Target, the thiosulfate sulfurtransferase GlpE from a Gammaproteobacteria bacterium: MNFTRISVEEAAELIRENPGTVQIADIRDDESFETRHIDSAVHLHNSNLPEFLEQGNLEEPLLVYCYHGNMSQSAAAFFAEQGFKQAFSIDGGFEAWELLKQQA

Starting binder, a nanobody (VHH): EVQLVESGGGVVQPGGSLRLSCAASGFTFSDSFMYWYRQAAGIERELIASISSRGRIRYVDSVKGRFTISRDNSENTMYLQMNSLRAEDTGLYYCAKLYLDTSGPLNFGLLRYYWGQGTLVTVSS

Modelled complex:
């Protein structure tokens, strides 16, 4: 029933180590998602949350991110309650993710 | 108004079976993602099974192989068949429906459920 906070560096490593299996959820607004997002992220909103819960794999990691890493903690807690065994919230959100990518 | 009414609870010996029902009204049942939760005394409610509007089913490990969730959309009713019951299955069993506020963006800090009143299952040792 608990979620885990993860840094952007740890999230990038998790994606790299688990190609094709890590699930990524973006909970930012439509415009932010359309402009830029983490590759392969699913944009979550009211109309598709039930479908995401249907399609999700409870046994594989789920990374959740927002703008700065605050609201994604509540989301990760919700997904952990729904049975996701490895629900993560990315600290610093998309802002931190972009800074990491600029350094590469 | 959304109403969820559980029934079918009772007292049973270990190894026995019970079938719970959740009668739903006040919403389009066939479009809804439905849940069974249970709560033992002094413990937080735990999700045990879910069934999507399309019939995709999920169970927590502790009930897999023993419990079967189903729905009958023509009767607006969800069921939980519980077999091979154990003392640890004792508790209040709730059906639930996620409340999604259509007036704004998804806000996980404000997610809520509609709950039934619960039906008591007692497995005597």
């Amino acid at each position: 029933m608990n979620f885990t906070r993860i840094s952007v560096e740890e999230a990038a490593e998790l994606i790299r180590e688990n190609p094709g299996t890590v699930q990524i959820a973006d909970i930012r607004d439509d415009e932010s998602f359309e402009t830029r997002h983490i590759d392969s992220a699913v944009h979550l909103h009211n109309s598709n949350l039930p479908e995401f819960l249907e399609q999700g794999n409870l046994e594989e990691p789920l990374l959740v991110y927002c703008y700065h890493g605050n609201m994604s903690q509540s989301a990760a807690a919700f997904f952990a309650e729904q049975g996701f065994k490895q629900a993560f919230s990315i600290d610093g959100g998309f802002e931190a993710w972009e800074l990491l990518k600029q350094q590469a | 108004e959304v109403q969820l009414v559980e029934s079918g609870g009772g007292v049973v010996q270990p190894g026995g079976s019970l079938r719970l029902s959740c009668a739903a009204s006040g919403f389009t049942f066939s479009d809804s993602f439905m849940y069974w939760y249970r709560q033992a005394a002094g413990i937080e409610r735990e999700l045990i099974a879910s069934i999507s509007s399309r019939g995709r089913i999920r169970y927590v490990d502790s009930v897999k192989g023993r419990f079967t969730i189903s729905r009958d959309n023509s009767e607006n009713t969800m069921y939980l068949q519980m077999n091979s019951l154990r003392a640890e299955d004792t508790g209040l069993y709730y059906c639930a429906k996620l409340y999604l506020d259509t007036s704004g963006p998804l806000n996980f800090g404000l997610l809520r459920y509609y709950w039934g009143q619960g039906t008591l299952v007692t497995v005597s040792s």

The site on GlpE is largely helical. It has a hydrophobic patch formed by Ile27, Leu49, Ala75, Phe78 and Phe79, along with polar residues that include Asn46, Glu54 and Gln82. The binder's CDR3 covers the patch and the loop around Asn46, while CDR1 and CDR2 meet the stretch from Pro50 to Leu58. Residues are numbered sequentially along each chain, not by an antibody scheme. However plausible they seem, the structures and binding effects described here are all computed, not measured.

The first variant carries F33Y in CDR1, where the binder's Phe33 rests against target Pro50, Leu53 and Glu54. One would expect it to bind about as tightly as the template, meaning the best design so far, here the starting nanobody. Tyr33 keeps only the Leu53 contact, which suggests that an aromatic ring against this leucine is sufficient. The template keeps Phe33.

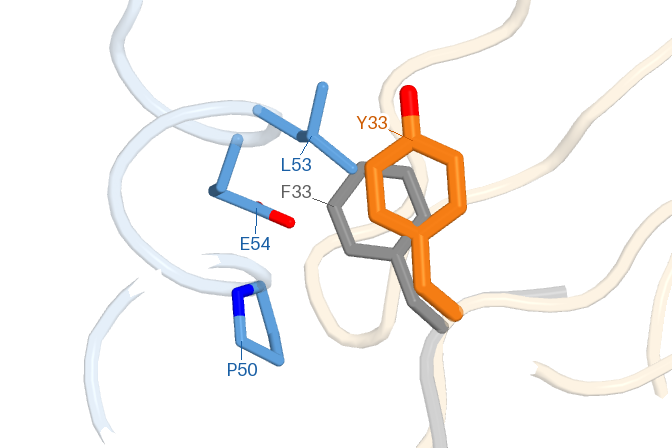
F33Y beside target Pro50, Leu53 and Glu54, with the old side chain in gray, the new one in orange and target residues in blue. Each close-up shows one of several predicted models, with close polar atoms joined by dashes; the text follows the consensus of the predictions, so the two can differ.

F33E puts a carboxylate in place of the same ring, next to target Pro50, Leu53 and Glu54. Should this replacement be made, recognition of the target is predicted to deteriorate sharply. No reliable pose emerges, but a negative charge plausibly suits neither the nonpolar surface nor the nearby Glu54. Phe33 stays.

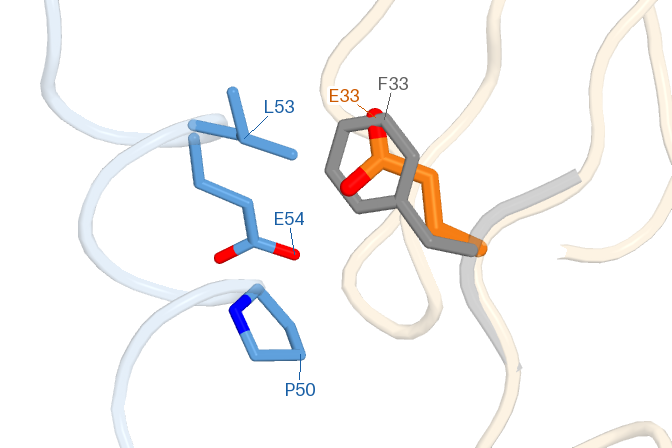
F33E laid onto the template's pose, with target Pro50, Leu53 and Glu54.

In CDR2, R58K replaces an arginine that hydrogen-bonds to the backbone of target Leu53 and lies against Leu58. The predicted classification of this variant is roughly affinity-neutral. Lys58 makes both contacts, so either long, basic side chain seems able to do the job. The template is unchanged.

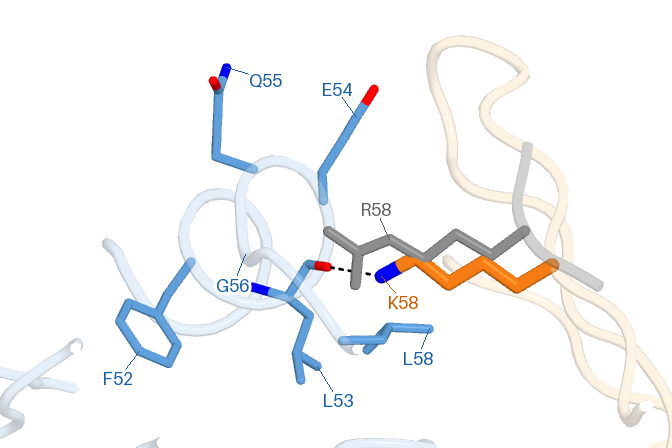
R58K with target Phe52 through Gly56 and Leu58.

R56K makes the same exchange at binder Arg56, which hydrogen-bonds to the backbone of target Glu54 and Gly56 and leans on Glu54. With R56K in place, the binder approximately matches the template in modelled binding. Lys56 keeps the Glu54 contacts and gives up the bond to Gly56, which appears dispensable here. The variant is not carried forward.

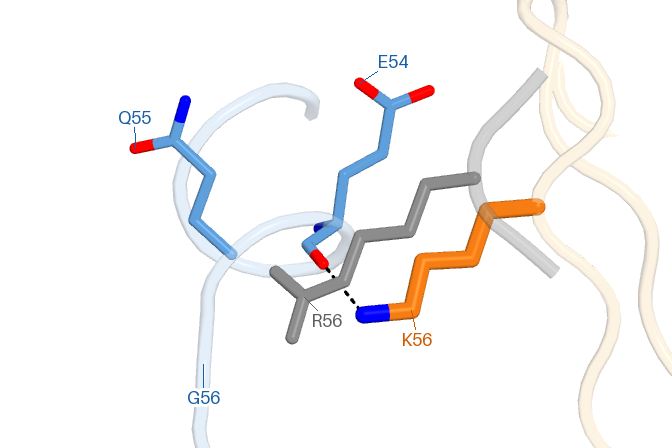
R56K with target Glu54, Gln55 and Gly56.

Y113L, in CDR3, replaces a tyrosine that hydrogen-bonds to target Gln82. For this variant, predicted binding goes down. The complex cannot be modelled with confidence, so any explanation is tentative, but a leucine side chain has no polar group to offer the glutamine's amide. Tyr113 is retained.

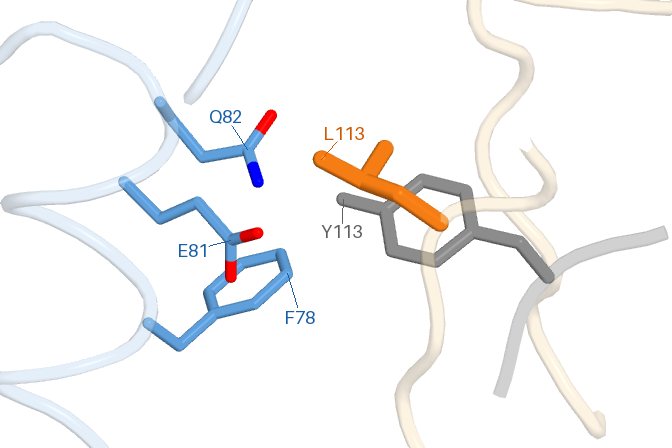
Y113L with target Phe78, Glu81 and Gln82.

S53D alters a CDR2 serine that only grazes target Glu54. Swapping in S53D is expected to leave the nanobody a weaker binder. Its placement on the target is uncertain, although repulsion between the new aspartate and Glu54 is a reasonable guess at the cause. The template keeps Ser53.

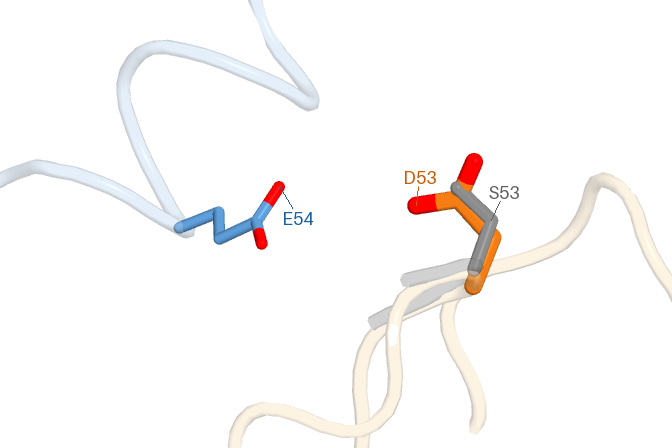
S53D next to target Glu54.

T102R lengthens and charges a CDR3 residue that is in marginal contact with target Asn46. One would expect the T102R variant to bind about as tightly as the template. Arg102 finds no lasting partner and probably faces solvent. Elsewhere, binder Arg54 gains a backbone hydrogen bond with target Glu54, while binder Arg56 stops resting on that residue. Thr102 remains in the template.

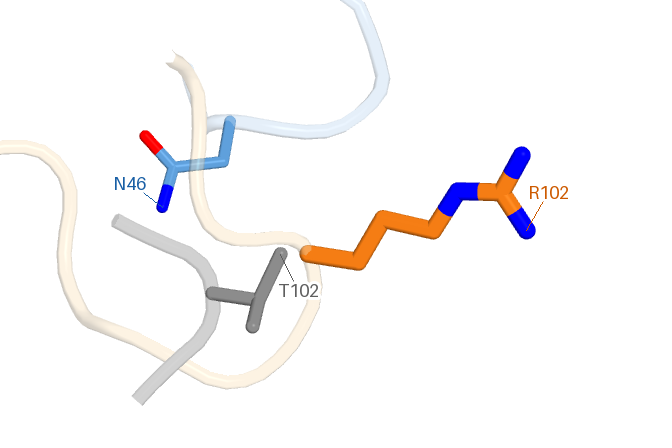
T102R near target Asn46.

G104I adds a branched side chain at binder Gly104, whose backbone hydrogen-bonds to target Asn46. Should G104I be made, recognition is predicted to improve. Ile104 keeps that bond and adds no contact of its own, while binder Thr102 gains contact with target Ser47 and binder Arg56 loses its packing against target Glu54. Isoleucine allows fewer backbone conformations than glycine, so it may steady the loop in its bound shape. This variant becomes the template.

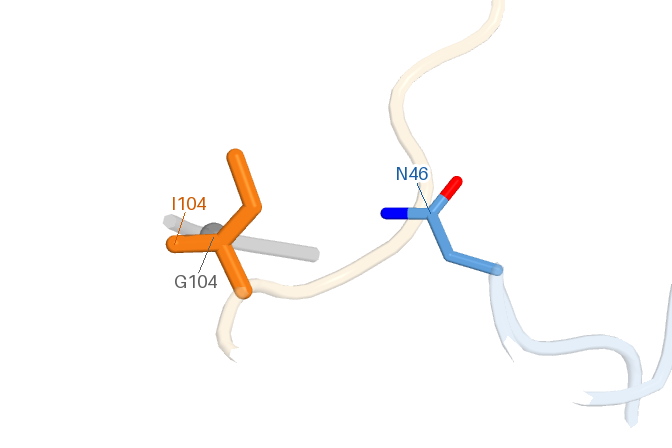
G104I beside target Asn46.

F108Y adds a hydroxyl to binder Phe108, the CDR3 ring that sits among target Ile27, Leu49, Ser74, Ala75, Phe78 and Phe79. With F108Y in place, the binder falls far short of the template in computed binding. Tyr108 lies against target Arg28 and Asp29 instead, and contacts shift in all three CDRs. The likely reason is the cost of burying a hydroxyl in a mostly nonpolar pocket. Phe108 stays.

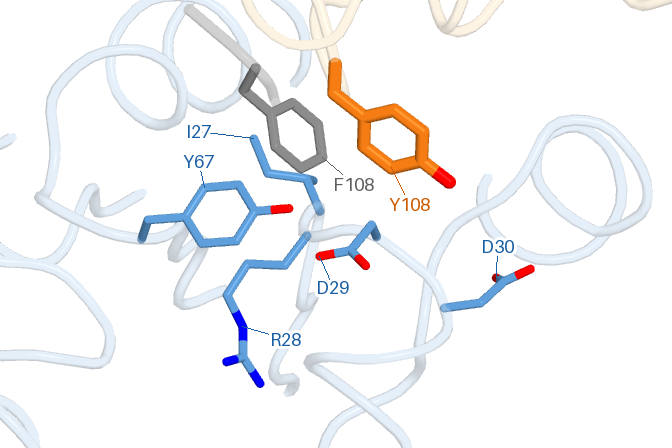
F108Y with the old binder laid onto the new pose, showing target Ile27, Arg28, Asp29, Asp30 and Tyr67.

T102L and L111M come together in CDR3, where Thr102 touches target Asn46 and Ser47, and Leu111 touches target Phe78. For this pair, modelled binding goes down. Leu102 and Met111 reach the same partners as before, so the contacts do not explain the loss, and it cannot be assigned to either replacement. Neither is kept.

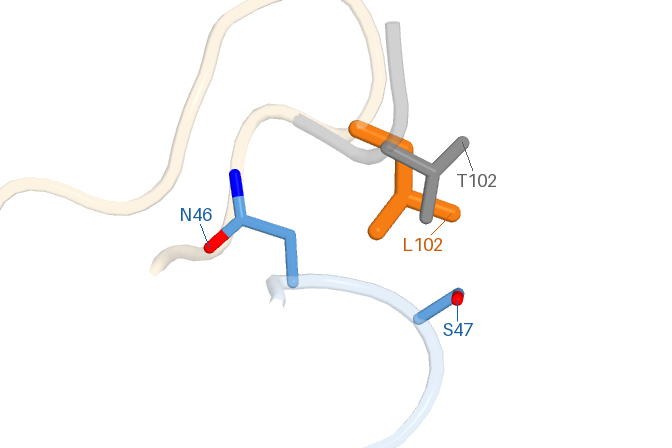
T102L with target Asn46 and Ser47.

N107F places a second aromatic ring beside binder Phe108, replacing an asparagine that lies against target Met71. Swapping in N107F is predicted to give a weaker binder. Phe107 settles among target Ile27, Leu49, Ala75, Phe78 and Phe79, while Phe108 loses target Ser74, Ala75 and Phe78 and picks up Met71. The two rings seem to compete for one pocket, to poorer overall effect. The template keeps Asn107.

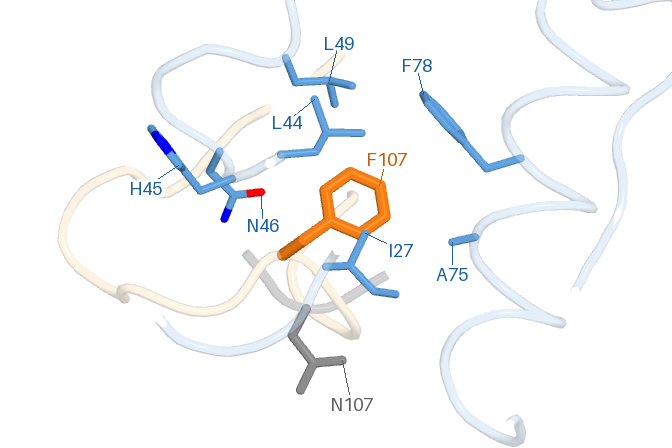
N107F with target Ile27, Leu44, His45, Asn46, Leu49, Ala75 and Phe78.

G109A adds a methyl group to a CDR3 glycine that brushes target Met71 and Ser74. One would expect this variant to bind more tightly than the template. Ala109 makes only a faint contact with Ser74, so new packing does not account for the gain. Reduced flexibility next to binder Phe108 may help to position that ring. G109A joins G104I in the template.

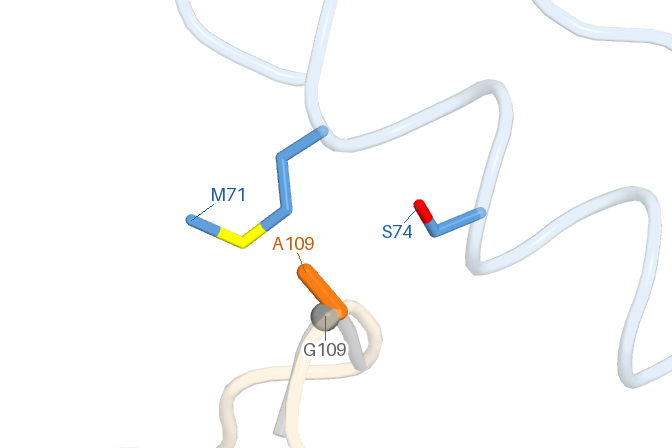
G109A near target Met71 and Ser74.

S52H and R58Q are combined in CDR2. In the current template, binder Ser52 hydrogen-bonds to target Glu54, and binder Arg58 lies against target Gln82 and Gly83. Should both replacements be made, recognition is expected to deteriorate. His52 rests on target Leu53 and Glu54 without the hydrogen bond, binder Ser53 now bonds to Glu54, and Gln58 touches target Leu58. Extra bulk at 52 or lost charge at 58 could be responsible, and the pair is dropped.

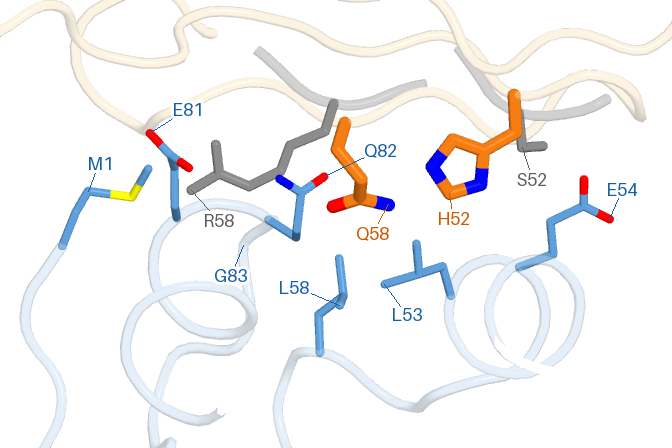
S52H and R58Q with target residues including Leu53, Glu54, Leu58, Gln82 and Gly83.

T102S removes a methyl group from binder Thr102, which contacts target Asn46 and Ser47. By prediction, the variant is classed as about affinity-neutral. Ser102 only skims those residues, suggesting that close packing here contributes little. The template stays as it is.

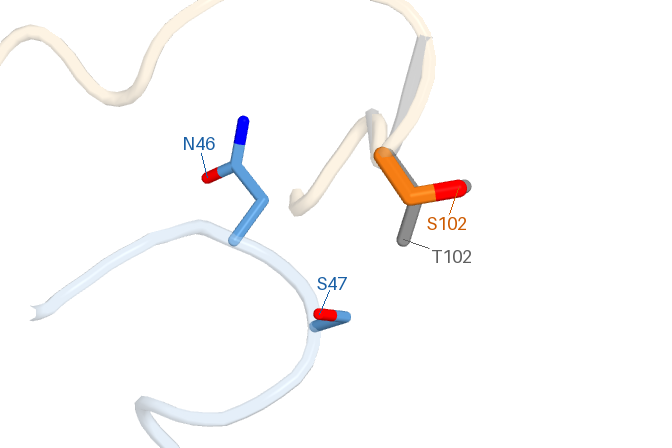
T102S with target Asn46 and Ser47.

The next variant pairs R56K with T102P. Binder Arg56 hydrogen-bonds to the backbone of target Glu54 and Gly56 and touches Leu58, while binder Thr102 rests on target Asn46 and Ser47. With both replacements in place, the binder is predicted to outperform the template. Lys56 bonds to the Glu54 backbone and lies against that residue, and Pro102 keeps only light contact with Asn46 and Ser47. Binder Arg58 moves from target Gln82 and Gly83 to bond with the backbone of Leu53 and Gly56, and binder Ser52 gains packing against Glu54. Proline may stiffen CDR3, or CDR2 may be better seated. R56K alone is about neutral on the starting design, but T102P is not tested alone, so the credit belongs to the pair. Both enter the template.

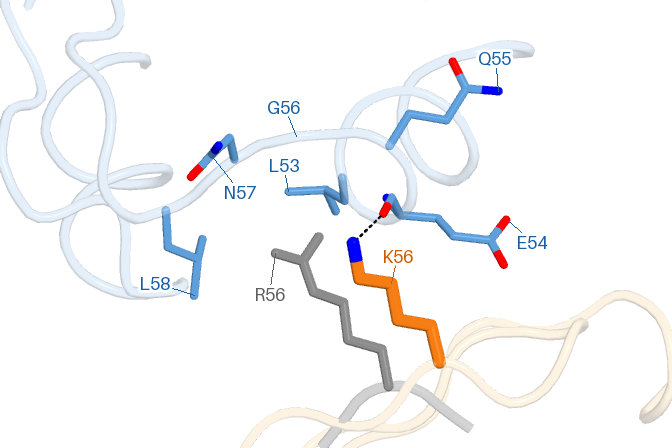
R56K with target Leu53 through Leu58.

F108Y is now made on this template, where binder Phe108 still contacts target Ile27, Leu49, Ser74, Ala75, Phe78 and Phe79. Computed binding goes down steeply. This time Tyr108 stays in the pocket but loses Leu49, and binder Phe33, Leu100 and Leu106 lose target Pro50, Asn46 and Leu44, respectively. A large penalty in both poses supports the idea that the pocket accommodates a hydroxyl poorly. Phe108 is retained.

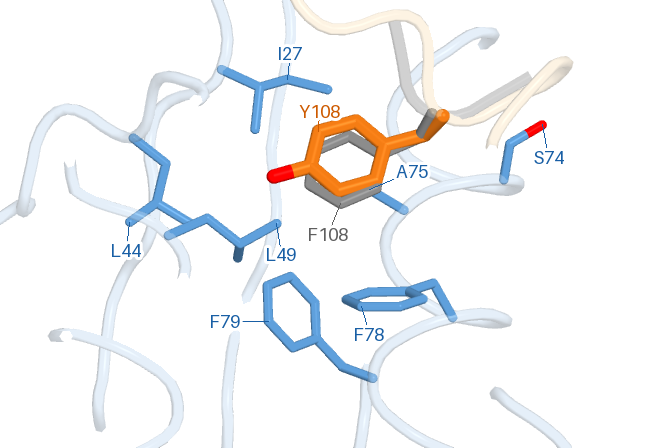
F108Y with target Ile27, Leu44, Leu49, Ser74, Ala75, Phe78 and Phe79.

K56R and L111S are made together. Binder Lys56 touches target Glu54 and bonds to its backbone, and binder Leu111 lies on target Phe78. Swapping in both is expected to leave a much weaker binder. Arg56 bonds to the backbone of target Glu54 and Gly56, while Ser111 has no persistent contact. Among other shifts, binder Phe108 loses target Ile27, and binder Arg58 loses its bond to Gly56. Since earlier templates tolerate Arg56, lost hydrophobic cover over Phe78 is the likelier cause, though this variant does not isolate it. Neither replacement is kept.

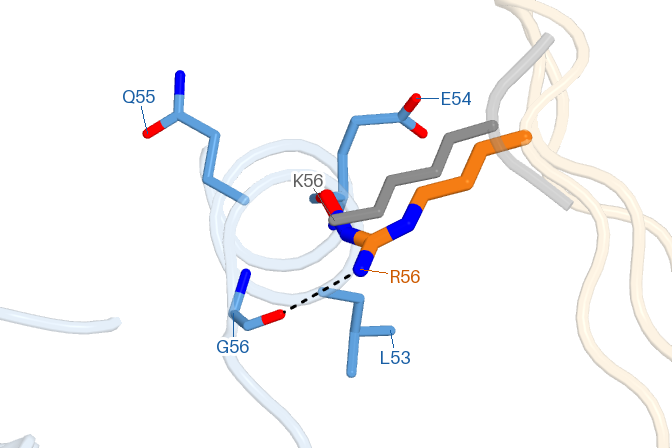
K56R with target Leu53, Glu54, Gln55 and Gly56.

Y99R changes a CDR3 tyrosine that has no consistent contact with the target. One would expect the Y99R variant to bind about as tightly as the template. Arg99 also stays clear of the target, which probably explains the indifference. Tyr99 remains.

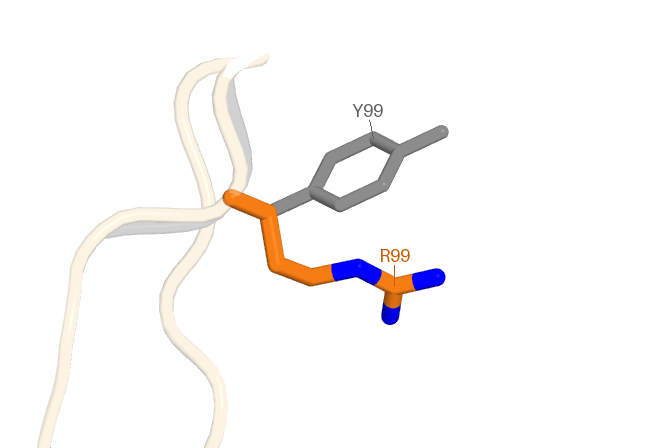
Y99R, with no target residue close enough to be drawn.

The best design overall carries R56K, T102P, G104I and G109A. It is predicted to bind far better than the starting nanobody, and its interface is modelled with confidence.

Final sequence: EVQLVESGGGVVQPGGSLRLSCAASGFTFSDSFMYWYRQAAGIERELIASISSRGKIRYVDSVKGRFTISRDNSENTMYLQMNSLRAEDTGLYYCAKLYLDPSIPLNFALLRYYWGQGTLVTVSS

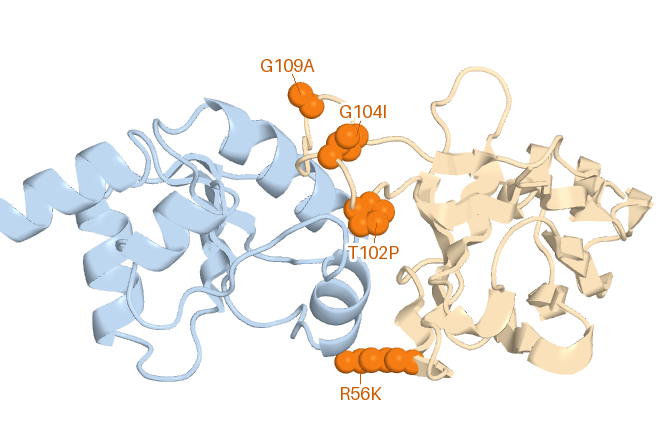
The whole final complex, with the target in pale blue, the binder in pale orange and the side chains that differ from the start as orange spheres.

For this site on GlpE, the predictions favor a binder that seats a single phenylalanine, at position 108, in the pocket lined by target Ile27, Leu49, Ala75, Phe78 and Phe79. Leucines surround it, with binder positions 98 and 111 covering target Phe78 and positions 100 and 106 lying along the target's Leu44 to Pro50 stretch. The predictions also favor isoleucine at binder position 104 and alanine at 109 over glycine, and Pro102 in combination with Lys56. These CDR3 residues add little direct contact and may instead shape the loop, whose backbone bonds to target Asn46.

Around that core, the favored binder has an aromatic ring at 33 against target Leu53, a small hydrogen-bonding residue at 52 for target Glu54, and long basic side chains at 54, 56 and 58 for that glutamate and the neighboring backbone. Binder Tyr35 and Tyr113 bond to target Gln82, and binder Tyr37 to target Glu81. The predictions argue against acidic residues at binder positions 33 and 53, tyrosine at 108, a competing ring at 107 and leucine at 113. Less certainly, because the evidence comes from paired replacements, they also argue against giving up Ser52, Leu111 or the positive charge at 58.